Biochemist: A leucine on one of the target's helices stands out, with several binder side chains gathered around it. The target is an alphaproteobacterial lysozyme inhibitor LprI-like N-terminal domain-containing protein, possibly just one domain of it: MRQCISFRRLLLGFVLTFLPFSPASAQNTVNCDNPVSQMEMTLCAERDWQAADAELNTVYKVAMEKMREMDGYLPDSLKGATEALRDAQRAWVPYRDKACAAYGFLARGGTLEPQLIYVCRAQLTRTRVTELNELAGGLGN

The starting minibinder has 69 residues: MVTYEDLKGLSDEEVREKLREAARELLEVSPDAPEGLKSMARGAIKFDYGKRDAAVLLLFFASQIERAR

Structural biologist: All the structures and outcomes here are computed, with no experiment behind them. Each step makes one substitution in the incumbent, the best design so far.

Biochemist: Is the binder worse after p.Lys46Gln?

Structural biologist: No, it is predicted to bind about the same. Lysine and glutamine at this spot on binder helix 2 both hydrogen-bond to target Asn34, so the charge seems dispensable. The starting design remains the incumbent.

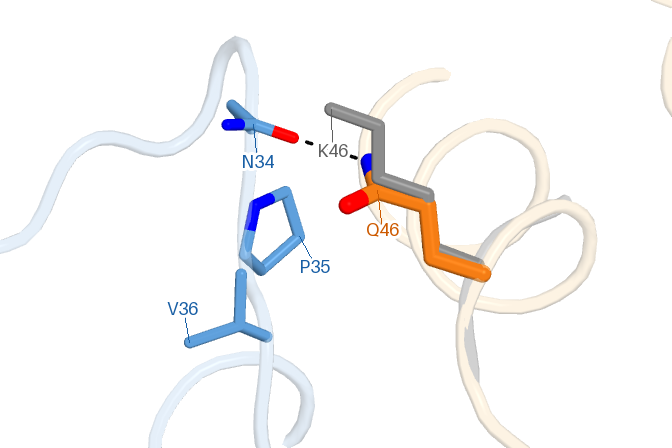
Binder p.Lys46Gln near target Asn34, Pro35 and Val36, with the old side chain gray, the new one orange and target residues blue. Only one of the repeated predictions is pictured each time, with dashes for its possible hydrogen bonds; the text goes by what most predictions agree on, which may be fewer bonds.

Biochemist: With p.Leu57Ala, would the complex be more or less stable?

Structural biologist: More stable, by prediction, so the substitution is kept. On helix 3, leucine rests against target Leu112, which alanine only grazes. Binder Met40 loses target Val119, but binder Asp53 gains contact with target Gly110 and a hydrogen bond to the Leu112 backbone. Less bulk may let the helix settle closer.

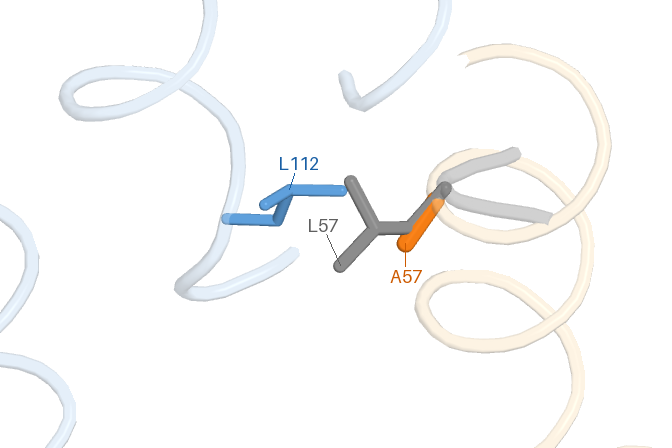
Binder p.Leu57Ala beside target Leu112.

Biochemist: Is the p.Tyr49Glu variant predicted to bind less well than the incumbent?

Structural biologist: Yes, the predicted binding is far weaker. This loop tyrosine lies against target Leu112 and hydrogen-bonds to Gln115, whereas glutamate merely brushes Gln38 and Thr111. Contacts with target Arg126, Cys32 and Gly110 also disappear. A carboxylate is probably a poor replacement for a ring covering nonpolar surface.

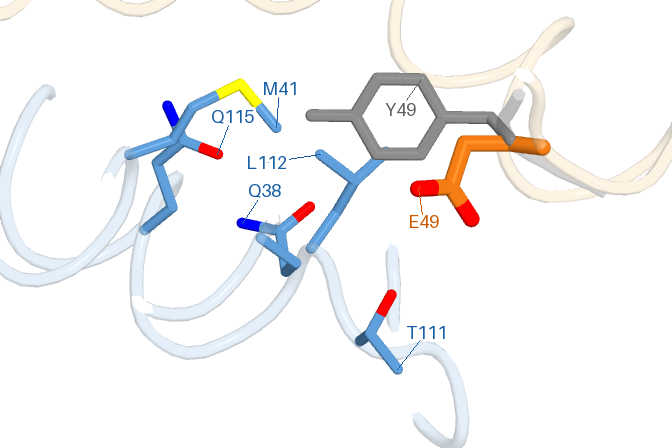
Binder p.Tyr49Glu among target Gln38, Met41, Thr111, Leu112 and Gln115.

Biochemist: Does p.Phe47Glu make a worse binder than the incumbent?

Structural biologist: Yes, much worse in the prediction. The loop phenylalanine covers target Ser37 and Met41; glutamate retains only Met41. Binder Tyr49 also gives up target Leu112 and Gln115 for a hydrogen bond to Gln38, suggesting that the ring at 47 helps position its neighbour.

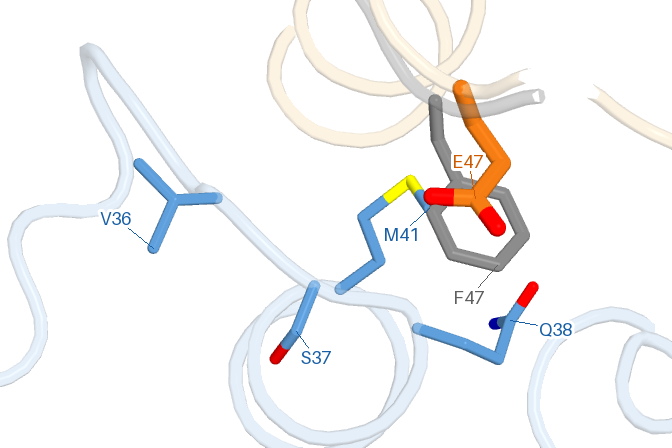
Binder p.Phe47Glu near target Ser37, Gln38 and Met41.

Biochemist: Would p.Arg42Phe make the complex more or less stable?

Structural biologist: Less stable, as modelled. From helix 2, arginine forms a salt bridge with target Asp33 and a hydrogen bond to the Cys32 backbone. Phenylalanine still touches Asp33 but can make neither bond, and binder Ser39 loses its own bond to Cys32. A new salt bridge from binder Glu35 to target Arg47 apparently cannot compensate.

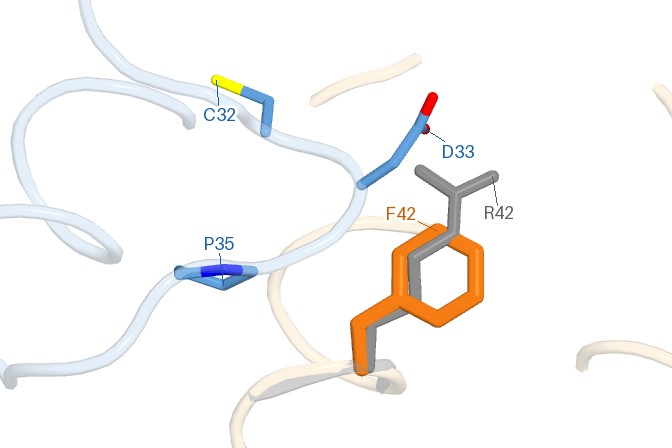
Binder p.Arg42Phe beside target Cys32, Asp33 and Pro35.

Biochemist: Is the p.Tyr49Phe variant expected to bind less well?

Structural biologist: No, better binding is expected, and it becomes the incumbent. Removing the hydroxyl costs the hydrogen bond to target Gln115, but the ring now sits against Met41 as well as Leu112. Together with the glutamate result, this suggests that nonpolar packing is what counts here.

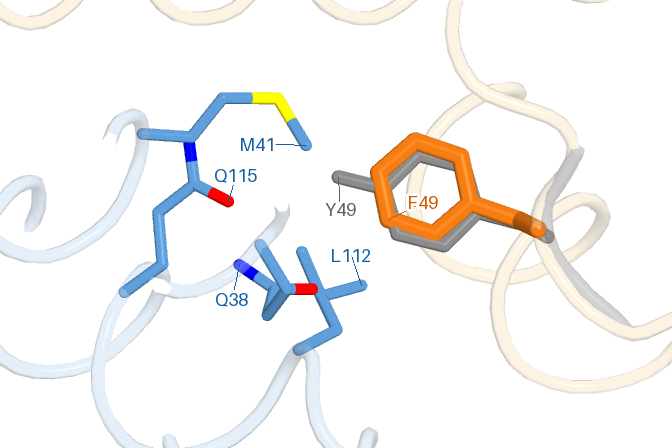
Binder p.Tyr49Phe among target Gln38, Met41, Leu112 and Gln115.

Biochemist: Is the binder worse after p.Pro34Asp?

Structural biologist: No, it is predicted to bind better, so this is carried forward too. Proline, in the loop before helix 2, simply leans on target Arg126. Aspartate keeps that contact and adds a salt bridge, while binder Leu37 picks up target Val119. These gains presumably outweigh having the like charge of target Asp48 nearby.

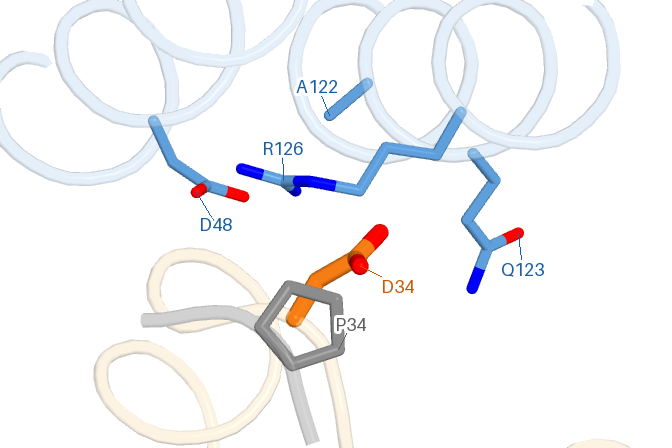
Binder p.Pro34Asp near target Asp48, Gln123 and Arg126.

Biochemist: If p.Asp53Met went in, would the complex gain or lose stability?

Structural biologist: It is computed to lose a great deal. The helix 3 aspartate hydrogen-bonds to the backbone of target Thr111 and Leu112. Methionine touches target Ala107, Gly110 and Leu112 but forfeits those bonds, probably leaving backbone amides without a partner. A new bond between binder Arg67 and target Gln123 does not rescue it.

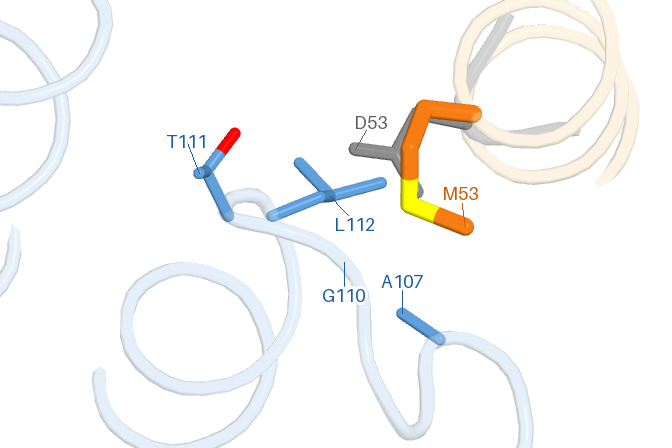
Binder p.Asp53Met among target Ala107, Gly110, Thr111 and Leu112.

Biochemist: Is poorer binding expected with p.Ala44Gly?

Structural biologist: Yes, much poorer binding is expected, and the variant cannot be reliably placed on the target. This helix 2 alanine hardly reaches target Met41, so its contacts don't explain the result. Glycine's flexibility may unsettle the helix.

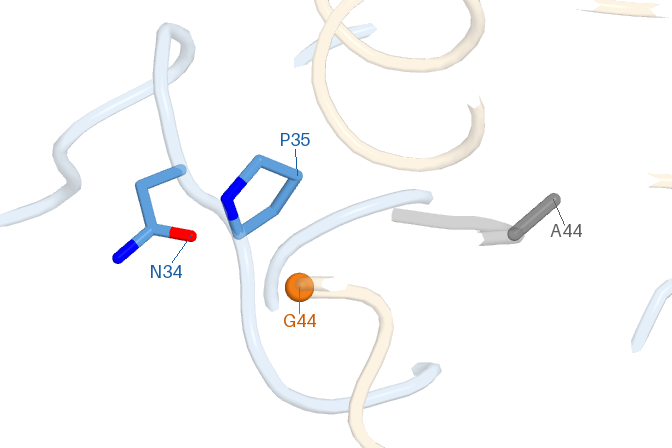
Binder p.Ala44Gly, laid onto the earlier design's pose, near target Asn34 and Pro35.

Biochemist: Does p.Phe47Gln leave us with a worse binder?

Structural biologist: Yes, it is predicted to bind worse. Phenylalanine in this loop now spans target Ser37, Gln38 and Met41, and glutamine drops Gln38. Despite some new contacts elsewhere, binder Phe49 loses target Leu112 and binder Asp53 loses its bond to that residue's backbone. Both polar replacements disturb position 49, which again points to a supporting role for the ring.

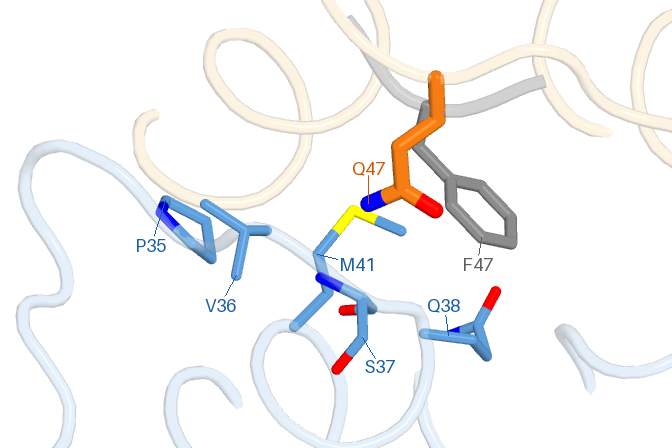
Binder p.Phe47Gln near target Ser37, Gln38 and Met41.

Biochemist: Would the complex be more or less stable with p.Ala44Ser?

Structural biologist: Far less stable by prediction, with no trustworthy binding arrangement. Again, alanine's faint contact with target Met41 explains little. Serine and glycine both favor helices less than alanine does and both lack its methyl group, so the cause may lie in the binder's own fold.

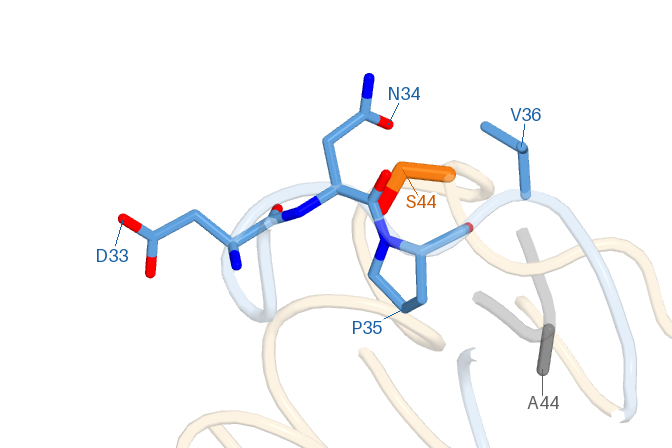
Binder p.Ala44Ser, laid onto the earlier design's pose, near target Asp33, Asn34, Pro35 and Val36.

Biochemist: Is p.Gly36Val expected to bind less well than the incumbent?

Structural biologist: Yes, it is expected to bind far less well, and no convincing complex emerges. Glycine in helix 2 comes close enough for its backbone to hydrogen-bond to target Asp48. A branched side chain probably has no room there.

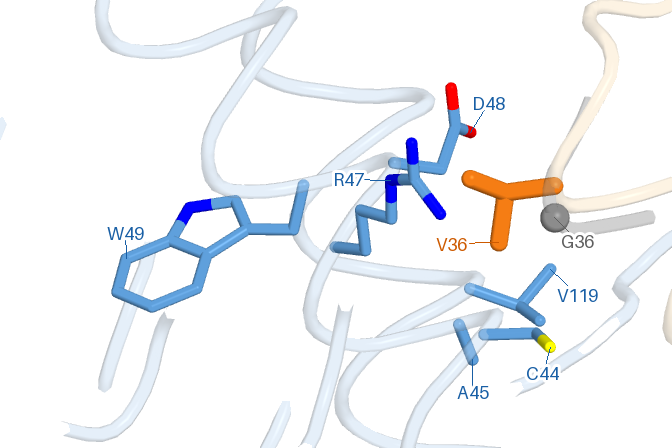
Binder p.Gly36Val, laid onto the earlier design's pose, near target Cys44, Ala45, Asp48 and Val119.

Biochemist: Is the binder worse after p.Glu35Ala?

Structural biologist: No, predicted binding is about the same, and the incumbent stays. Glutamate and alanine at this helix 2 position both only skim target Asp48, so the side chain seems to contribute little.

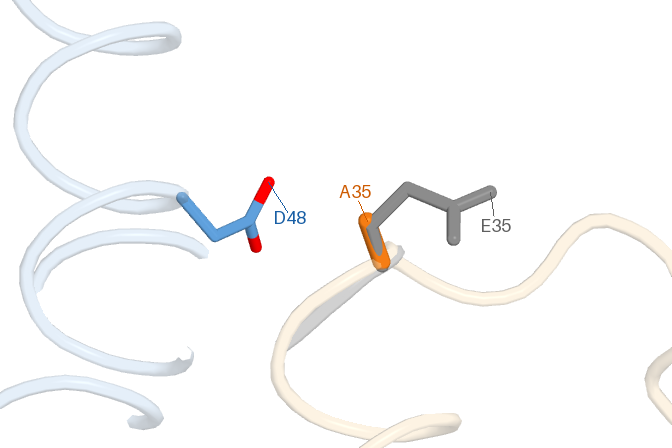
Binder p.Glu35Ala beside target Asp48.

Biochemist: Would p.Phe60Tyr raise or lower the stability of the complex?

Structural biologist: It is computed to lower it. Either ring on helix 3 nestles against target Tyr103, Leu116 and Val119, so the contacts don't account for the difference. The hydroxyl may be costly to bury in this largely nonpolar patch without a hydrogen-bond partner.

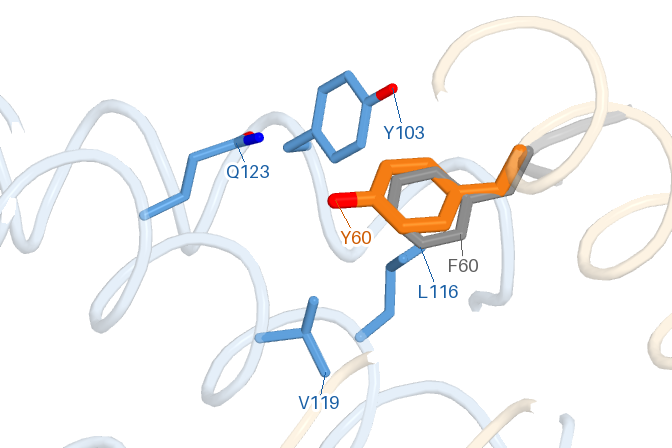
Binder p.Phe60Tyr among target Tyr103, Leu116, Val119 and Gln123.

Biochemist: Is the p.Ser39Arg variant predicted to bind the target less well?

Structural biologist: Yes, it is predicted to bind far more weakly. Like serine, arginine at this helix 2 position touches target Cys32 and hydrogen-bonds to its backbone, and it adds a salt bridge to Asp48. But binder Arg42 loses its contact and salt bridge with target Asp33, and binder Met40 loses target Gln115. The longer side chain probably displaces its neighbours.

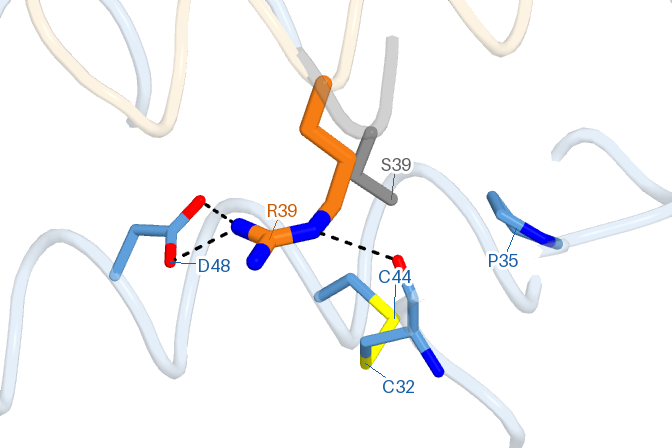
Binder p.Ser39Arg near target Cys32, Pro35, Cys44 and Asp48.

Biochemist: Does p.Asp34Ile make a worse binder?

Structural biologist: Yes, much worse by prediction, with no dependable placement on the target. Isoleucine cannot make the loop aspartate's salt bridge to target Arg126. Yet proline was tolerated without one, so a bulky, branched side chain may also suit this loop or its charged surroundings poorly.

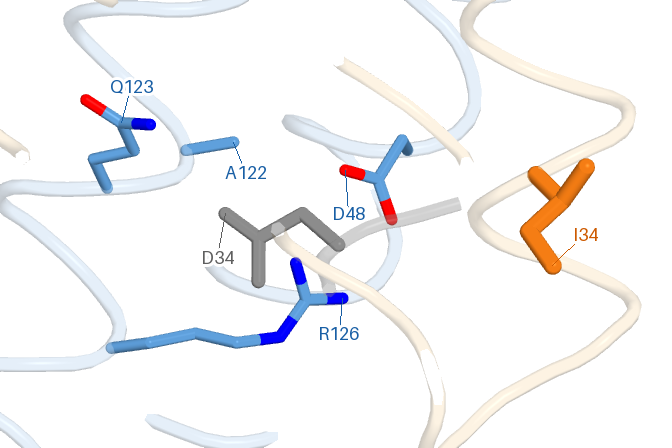
Binder p.Asp34Ile, laid onto the earlier design's pose, near target Asp48, Gln123 and Arg126.

Biochemist: Which design comes out best overall?

Structural biologist: The one combining p.Leu57Ala, p.Tyr49Phe and p.Pro34Asp. It is predicted to bind far better than the start, with a confidently modelled interface: MVTYEDLKGLSDEEVREKLREAARELLEVSPDADEGLKSMARGAIKFDFGKRDAAVALLFFASQIERAR

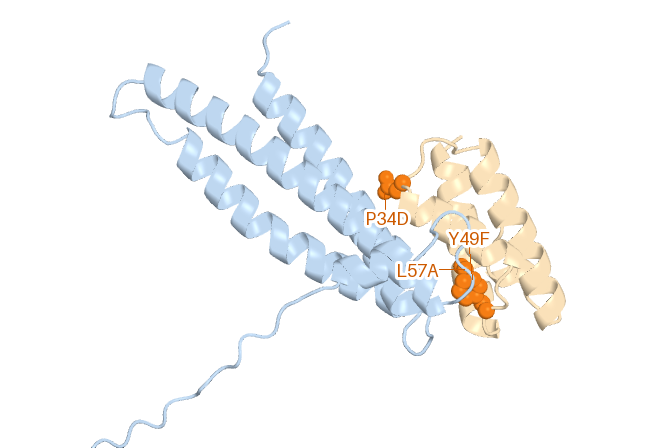
The whole final complex, with the target pale blue, the binder pale orange and side chains that differ from the start as orange spheres.

Biochemist: So what does this target want from a binder?

Structural biologist: The predictions favor phenylalanines at binder positions 47 and 49, covering target Met41 and Leu112, and at 60, against target Tyr103, Leu116 and Val119. Around them they favor well-placed polar partners: binder Asp34 for target Arg126, binder Ser39 and Arg42 for the target's Cys32 and Asp33 loop, and binder Asp53 for the backbone of target Thr111 and Leu112.

They also favor small residues in the binder, with glycine at 36 and alanine at 44 and 57, while positions 35 and 46 tolerate the changes tried. They argue against polar replacements or added hydroxyls at the rings, nonpolar residues in place of the paired charges, more bulk at 36 or 39, and glycine or serine at 44.